Pro54 sits in the middle of a proline-rich loop, running from Trp49 to Pro58, on a peptide ABC transporter substrate-binding protein from Leptolyngbyaceae. That protein is the target, and the binder is an antibody Fv. However believable they look, all structures and outcomes here are computed, not measured.

Target sequence: MTHSTPPVVQVPAAPGPDSIRILVVGSPQAVENFIYTQHRLGYAEAMTWSPPLPTPHPGQILRILTKRLSLSDLQDS

Starting design: VH: QVQLKQSGPGLVQPSQSLSITCTVSGFSSNLVVSHWVRQSPGKGLEWLGLIFADGSTRYSPAFISRLSISEDNSKSQVFFKMNSLQADDTAIYFCARDEFDEDLILMEYWGQGTSVTVSS VL: DIVMTQSQKFMSTTVGDRVSITCKASQNISNLLAWYQQKPGQSPKLLIYSASTRYTGVPDRFTGSGSGTDFTLTISNMQSEDLADYFCQQDYDTSNYTFGGGTKLEIK

Predicted complex (target, then binder):
């Protein structure tokens, strides 16, 4: 009986209270579709995402975005 | 300060195996990928393979039959082994590491290189 | 394999000039291209990623451009310390990274 220890994933902290970090995992095509959808919707420009990063799962990649939110985005009045 | 230090032999006889150790310091992320890349006058830079923090590997199709990458995370070491070396395997062998921090960047840090000559 | 071609093996230049180094991919790789600088006896150093984003500490005189299959690294106002080899690399296929053959900048 052998079990590998699952990797410990260290989730990167957001740089400050007015920002978020978004991690997207999937096939290259699915992740690309998601990124361009966010671009067309005006939420995040496609060029602000990290390059594709490898994952242990064949056929799956990771891309990361750090997005700074405006003051109007953070206010509920 | 991030450092990658390589060790291993500089001269190898044909059909023998090459072993190189890369010792890594200054990293804090568990989303770490270590790569091996070689550089030769005839073929330039060639990516050989990578290892994830959980020990799983991925190899270039051109080298998969004779390449083995392993690790000892307790010593912050990555190990490279290539079998059945021939003259055209003469190259400088590098380890390189991704940084999975704020700006995740492929092959951001490189070792000093290990010059390997396969004598005929 | 995605073949990366740098058709210029050598380029002659002088300090103060503008130099453009080209790289062509054998298929569409979007903007997923990096540029490296390598001086004699040293390891490659990252200059540009995502085709046009400068790595930390890289001077403004280095500019990357292009997408799809045709990419360019431009060095404006060449300095003597910029004499080096320059390599492109695609990171579109994360299971089989490939590099261009390199372009060596030399003094005229």
């Amino acid at each position: 009986m052998t079990h590998s220890t699952p990797p410990v994933v260290q989730v990167p902290a957001a740089p400050g209270p007015d920002s978020i970090r978004i991690l997207v995992v999937g096939s290259p095509q699915a992740v690309e579709n998601f990124i361009y959808t966010q671009h067309r919707l005006g939420y995040a420009e496609a060029m602000t995402w990290s390059p594709p990063l490898p994952t242990p799962h064949p056929g799956q990649i990771l891309r990361i975005l750090t997005k700074r939110l405006s003051l109007s985005d953070l206010q509920d009045s | 300060q991030v450092q990658l230090k390589q060790s291993g032999p500089g001269l190898v006889q044909p059909s023998q195996s090459l072993s190189i150790t890369c010792t890594v310091s200054g990293f804090s992320s568990n989303l770490v990928v270590s790569h091996w890349v070689r550089q030769s006058p005839g073929k330039g830079l060639e990516w050989l393979g990578l290892i994830f923090a959980d020990g799983s590997t991925r190899y270039s199709p051109a080298f998969i039959s004779r390449l083995s990458i392993s690790e000892d995370n307790s010593k912050s070491q990555v190990f490279f082994k290539m079998n059945s070396l021939q003259a055209d395997d003469t190259a400088i062998y590098f380890c390189a590491r991704d940084e999975f921090d704020e700006d995740l960047i492929l092959m951001e840090y490189w070792g000093q290189g290990t010059s390997v000559t396969v004598s005929s | 394999d995605i073949v990366m071609t740098q058709s210029q093996k050598f380029m002659s230049t002088t300090v103060g000039d503008r130099v453009s180094i080209t790289c062509k991919a054998s298929q569409n790789i979007s903007n997923l291209l990096a540029w490296y600088q390598q001086k004699p006896g040293q390891s490659p150093k990252l200059l540009i990623y995502s085709a046009s984003t400068r790595y930390t500490g890289v001077p403004d005189r280095f500019t990357g451009s292009g997408s799809g299959t045709d990419f360019t690294l431009t060095i404006s106002n060449m300095q003597s310390e910029d004499l080096a080899d320059y390599f492109c690399q695609q990171d579109y296929d994360t299971s089989n990274y490939t590099f261009g053959g390199g372009t060596k900048l030399e003094i005229k």

Numbering is sequential along each chain. Binder residues are marked heavy or light, and all others belong to the target. At the start, heavy Val33, heavy Leu50, heavy Phe52 and light Thr94 gather around Pro54, while heavy Arg58 hydrogen-bonds to the Thr55 backbone.

## Heavy F52L and I105V

What verdict would you give heavy F52L with heavy I105V? Favourable; predicted binding goes up. In CDR-H2, heavy Leu52 covers Pro54, Thr55 and Pro56 as the phenylalanine did, so an aromatic ring seems unnecessary. Heavy position 105 has no steady contact before or after. Heavy Ser56 gains Pro56, while heavy Leu104 loses Leu53. Neither substitution can take sole credit, and both enter the running best.

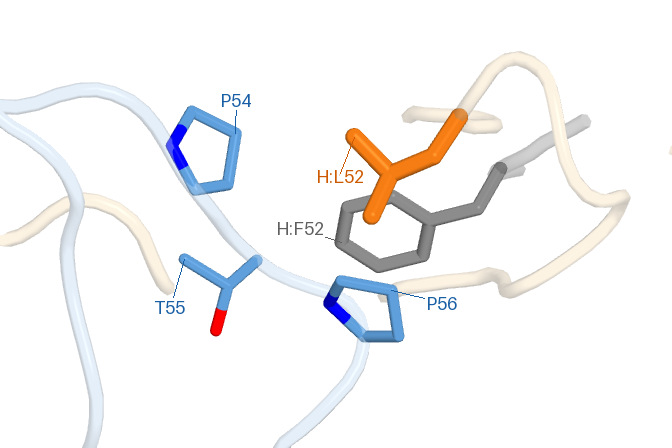
Heavy F52L beside Pro54, Thr55 and Pro56, with the old side chain gray, the new one orange and target residues blue. Each close-up shows one of several predicted models, with close polar atoms joined by dashes; the discussion ignores those that don't recur across predictions.

## Light S50L and T94A

How would light S50L with light T94A affect complex formation? It is predicted to be disfavoured. Light Leu50 sits more fully against Pro51 than the serine did. But light Thr94, in CDR-L3, lay against Pro52, Pro54 and Ile61, and alanine only grazes Ile61. That loss probably outweighs the gain, and the pair is dropped.

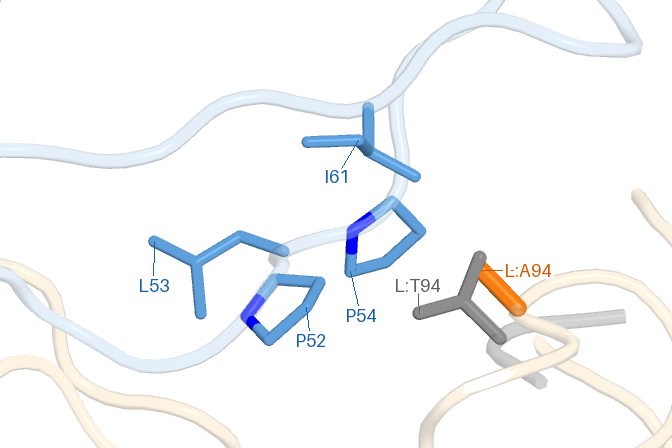
Light T94A beside Pro52, Leu53, Pro54 and Ile61.

## Light L32A

Would light L32A give a stronger or a weaker candidate? Far weaker, the prediction says. Light Leu32, in CDR-L1, rests on Pro52, and with alanine no reliable bound arrangement emerges. A methyl group may be too short to cover the proline, so leucine stays.

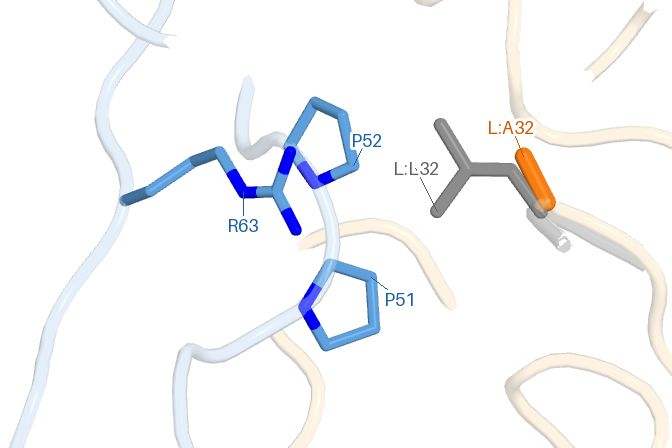
Light L32A, laid onto the earlier design's pose, near Pro51, Pro52 and Arg63.

## Heavy N30Q and light L32Y

Do heavy N30Q and light L32Y make a better binder? No, it is predicted to be about the same. Heavy position 30 trades Gln10 for Pro12 and a hydrogen bond to the Ala13 backbone. Light Tyr32 keeps Pro52, reaches Glu32 and Ile61, and hydrogen-bonds to Arg63 and the Pro28 backbone. Elsewhere contacts come and go, with light Thr94 losing Pro52. The wider reach brings no clear gain, and neither substitution is kept.

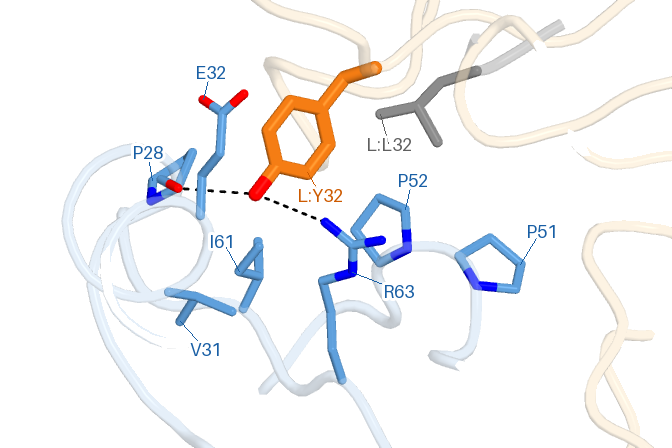
Light L32Y among Pro28, Glu32, Pro52, Ile61 and Arg63.

## Heavy N30L and light T94F

Before you order heavy N30L with light T94F, does the pair hurt binding? Yes, predicted binding suffers badly. Heavy Asn30 touched Gln10, and light Thr94 fitted among Pro52, Pro54 and Ile61. The new candidate cannot be placed with confidence and is discarded. Phenylalanine may crowd that niche, but either substitution could be responsible.

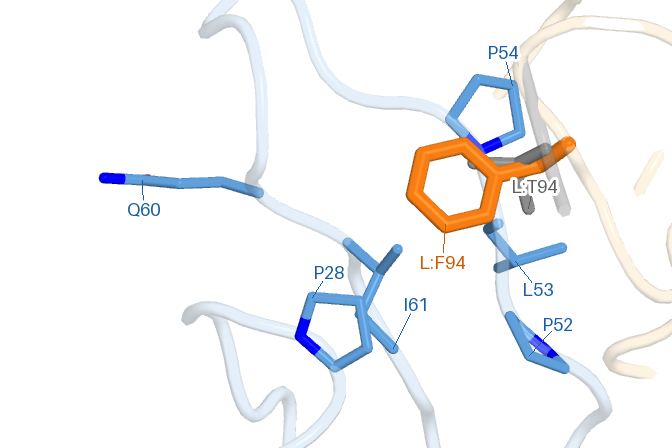
Light T94F near Pro52, Pro54, Gln60 and Ile61.

## Light L32F

What is your verdict on light L32F? Neutral; predicted binding is essentially flat. The ring keeps leucine's Pro52 contact and adds Arg63, while heavy Leu31 picks up Leu62. Light position 32 apparently tolerates extra bulk without rewarding it, and leucine remains.

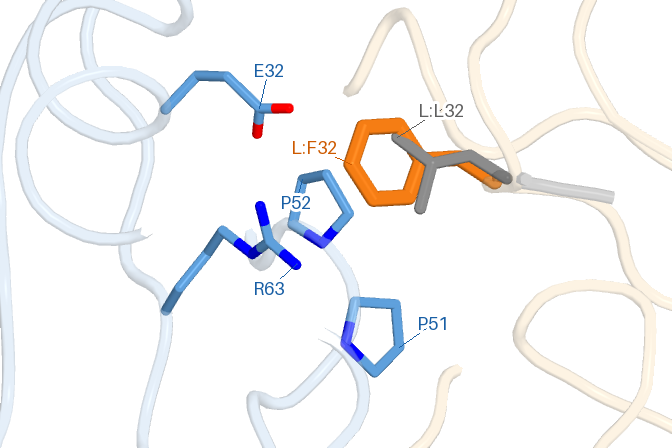
Light L32F beside Glu32, Pro51, Pro52 and Arg63.

## Heavy L106G

What do you expect heavy L106G to do to complex formation? It is predicted to be favoured. Glycine gives up this CDR-H3 leucine's contact with Leu53, but heavy Val33 and heavy Asp98 now meet that residue, and heavy Phe100 exchanges Leu53 for Arg21. Heavy Ser56 loses Pro56, and heavy Asp101 loses a backbone hydrogen bond to Arg21. Removing the side chain may let its neighbours settle around Leu53. This becomes the running best.

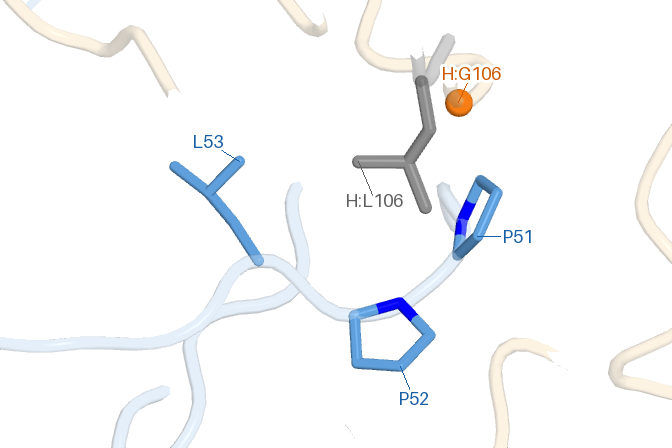
Heavy L106G beside Pro51, Pro52 and Leu53.

## Heavy L31R

Is heavy L31R a stronger or a weaker candidate? Much weaker, by prediction. Heavy Leu31, in CDR-H1, leans on Pro12, and arginine leaves no dependable placement on the target. A long, charged side chain probably suits this nonpolar contact poorly, so leucine stays.

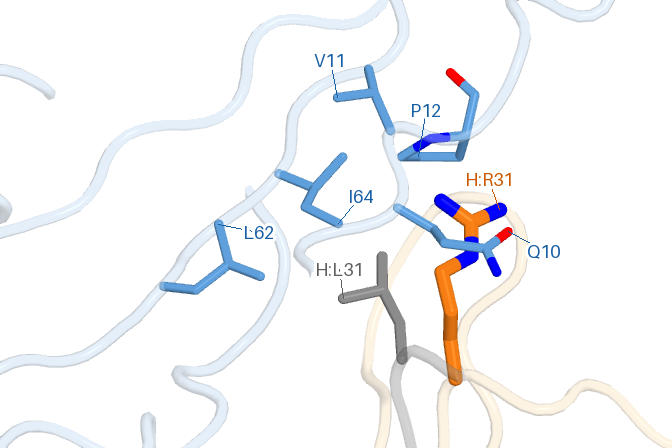
Heavy L31R, laid onto the earlier design's pose, near Gln10, Pro12, Leu62 and Ile64.

## Heavy L50F and light D91Q

Do heavy L50F and light D91Q make a better binder? Yes, they are predicted to. Heavy Leu50 only skimmed Pro54, whereas phenylalanine lies against it. Light Asp91 brushed Pro51 and Pro52, whereas glutamine settles on Pro51. Heavy Ser56 also regains Pro56. A broad ring and an uncharged amide both plausibly suit proline surfaces, though their effects cannot be separated. Both join the running best.

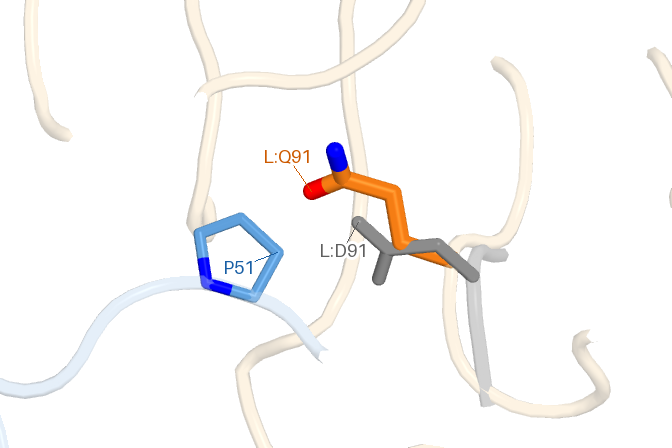
Light D91Q beside Pro51.

## Heavy R58M

Before heavy R58M goes on the order sheet, does it hurt binding? Yes, computed binding suffers greatly. Heavy Arg58, in CDR-H2, hydrogen-bonds to the backbone of Thr55 and Pro56 and lies along Pro58. Methionine cannot donate those bonds and finds no lasting contact. Hydrogen bonds to Val8 and Arg21 vanish elsewhere too. Arginine stays, apparently as an anchor.

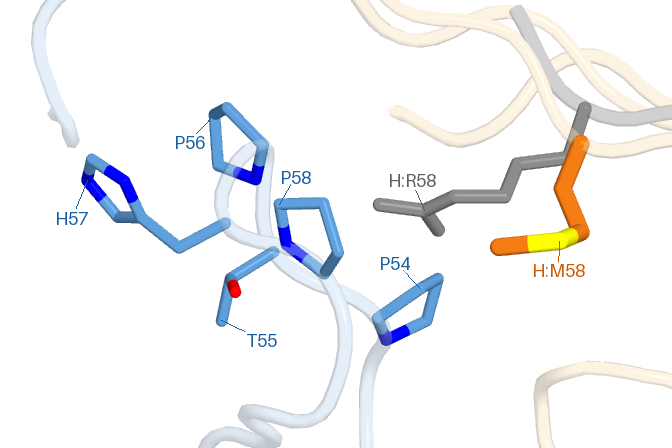
Heavy R58M beside Thr55, Pro56, His57 and Pro58.

## Heavy R58Y and light L32V

How would you judge heavy R58Y with light L32V? Very unfavourable; predicted binding falls sharply. Light Val32 preserves the contacts with Pro51 and Pro52, but heavy Tyr58 replaces none of arginine's interactions. Given the methionine result, losing arginine is the likelier cause. Neither substitution is kept.

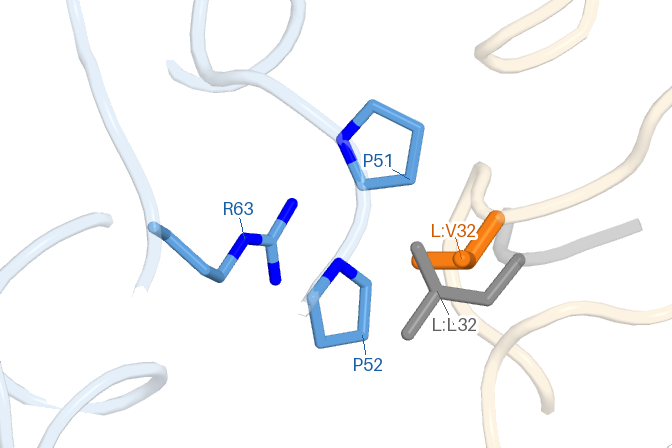
Light L32V beside Pro51, Pro52 and Arg63.

## Heavy D103K and light Q91V

What happens to complex formation with heavy D103K and light Q91V? It is predicted to be disfavoured. Heavy Asp103 had only a glancing contact with Ser50, and light Gln91 rested on Pro51. Neither replacement holds a steady contact, and heavy Asp54 loses Pro56. Valine may be too short to reach Pro51, though the charge reversal could also matter. Both are dropped.

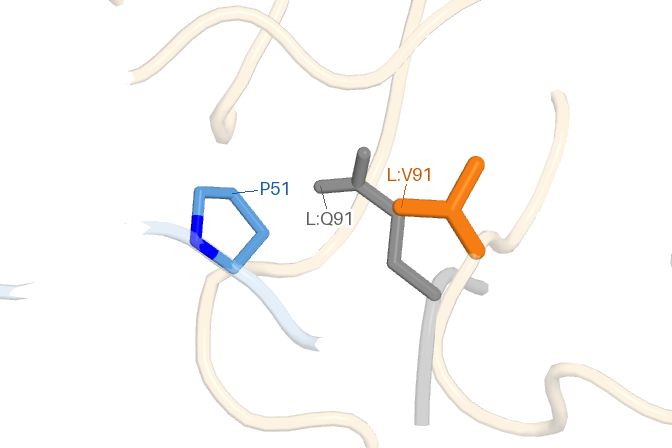
Light Q91V beside Pro51.

## Light L32A and Y97W

Would light L32A with light Y97W bind more strongly or more weakly? Far more weakly, as modelled. Light Trp97 makes fuller contact with Pro54 than tyrosine did, but light Ala32 loses Pro51 and scarcely reaches Pro52. This echoes the result for alanine alone, and the pair is set aside.

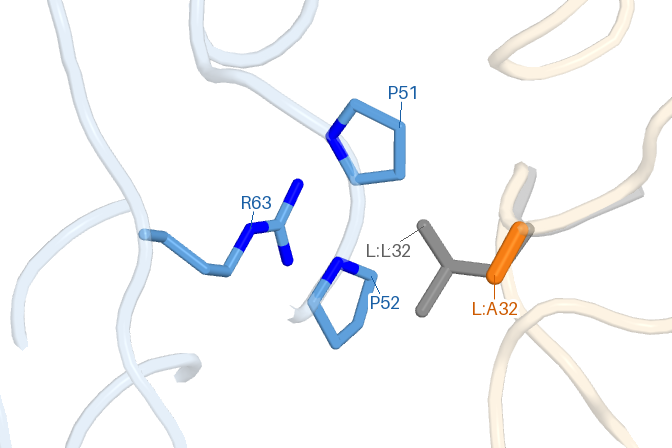
Light L32A beside Pro51, Pro52 and Arg63.

## Heavy L104F and light L32V

Do heavy L104F and light L32V improve the binder? No, it is predicted to be worse. Heavy Phe104 meets Leu53 and Ile64 as leucine did, but heavy Val33 and heavy Asp98 lose Leu53. Light Val32 keeps Pro52, while both it and light Gln91 lose Pro51. Either added bulk or shortened reach could disturb the fit, and the running best stands.

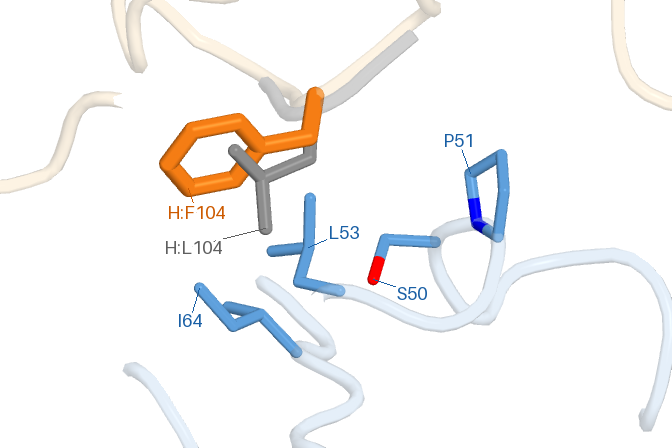
Heavy L104F among Ser50, Pro51, Leu53 and Ile64.

## Heavy F50Y and light S52G

If you order heavy F50Y with light S52G, will binding suffer? No, the prediction is essentially neutral. Heavy Tyr50 covers Pro54 as phenylalanine did, suggesting that the hydroxyl is tolerated. Light Gly52 gives up only serine's faint contact with Met47. Neither is carried forward.

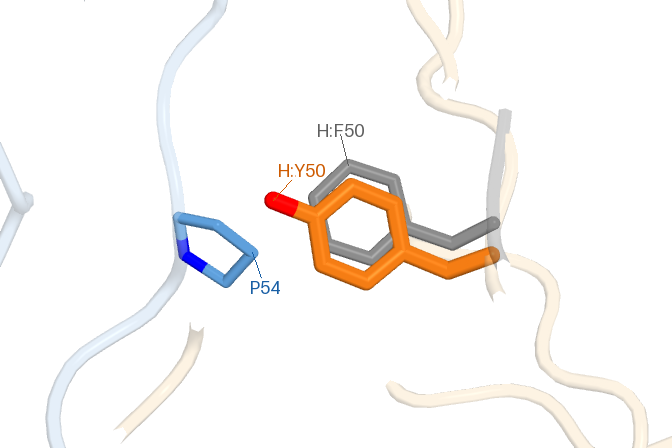
Heavy F50Y beside Pro54.

## Light Y49M

What verdict does light Y49M earn? Strongly unfavourable; predicted binding drops a long way. Light Tyr49, a framework residue, lies against Pro51, and methionine loses that contact. The binder shifts, with heavy Val105 now meeting Pro51 and heavy Val33 and heavy Asp98 leaving Leu53. The flat ring probably helps position the proline loop, and it is retained.

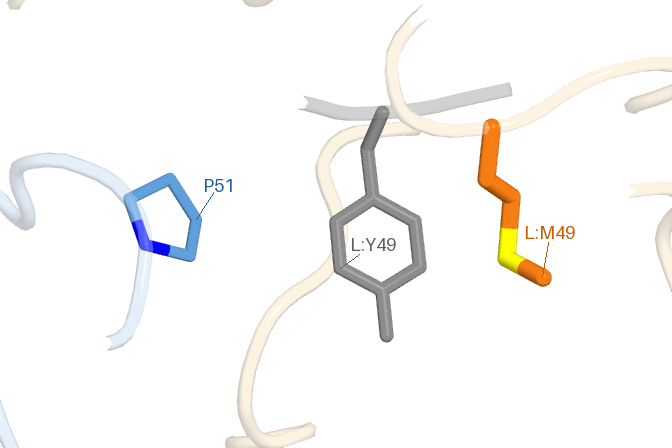
Light Y49M beside Pro51.

## Heavy F100W

Can you predict the effect of heavy F100W on complex formation? It is expected to be disfavoured. In CDR-H3, tryptophan touches Pro12, Arg21 and Ile64 just as phenylalanine did, so its own contacts do not explain the result. Heavy Asp98 loses Leu53, hinting that the larger ring disturbs its neighbours. Phenylalanine stays.

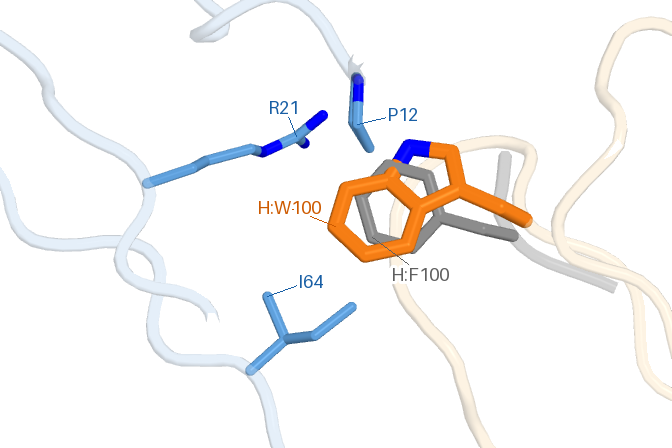
Heavy F100W among Pro12, Arg21 and Ile64.

## The resulting design

The overall best carries heavy L50F, F52L, I105V and L106G, together with light D91Q. It is predicted to bind far better than the start, with moderate confidence in the modelled interface.

Final design: VH: QVQLKQSGPGLVQPSQSLSITCTVSGFSSNLVVSHWVRQSPGKGLEWLGFILADGSTRYSPAFISRLSISEDNSKSQVFFKMNSLQADDTAIYFCARDEFDEDLVGMEYWGQGTSVTVSS VL: DIVMTQSQKFMSTTVGDRVSITCKASQNISNLLAWYQQKPGQSPKLLIYSASTRYTGVPDRFTGSGSGTDFTLTISNMQSEDLADYFCQQQYDTSNYTFGGGTKLEIK

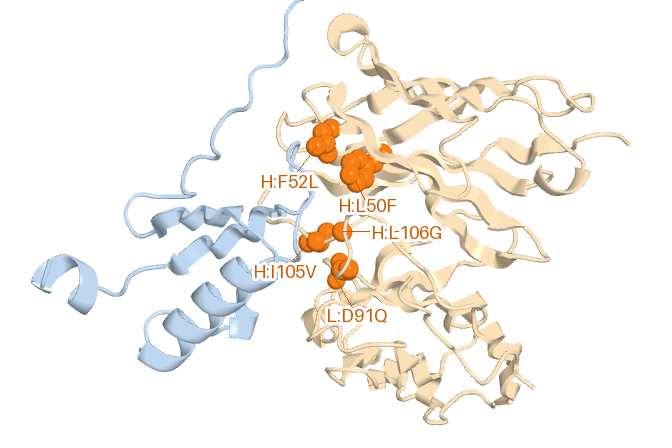
The whole final complex, with the target pale blue, the binder pale orange and side chains that differ from the start as orange spheres.

The predictions favour close, mostly uncharged cover over the proline loop. Pro51 suits tyrosine at light 49 and apparently glutamine at light 91. Pro52 suits leucine at light 32, where aromatic rings are also tolerated. Around Pro54, the favoured set is an aromatic at heavy 50, leucine at heavy 52 and threonine at light 94. Heavy Arg58 secures the loop's backbone with hydrogen bonds. Glycine at heavy 106 seems to leave room for a better fit around Leu53, while heavy Leu31, heavy Phe100 and heavy Leu104 cover the nonpolar surface that includes Pro12 and Ile64.

The predictions argue against replacing heavy Arg58 or light Tyr49, shrinking light Leu32 to alanine, placing arginine at heavy 31, or enlarging heavy Phe100. Paired substitutions also suggest caution at light 91, light 94 and heavy 104. Extra contacts alone do not ensure better predicted binding, and the favoured designs keep their fit along Pro51 to Pro58.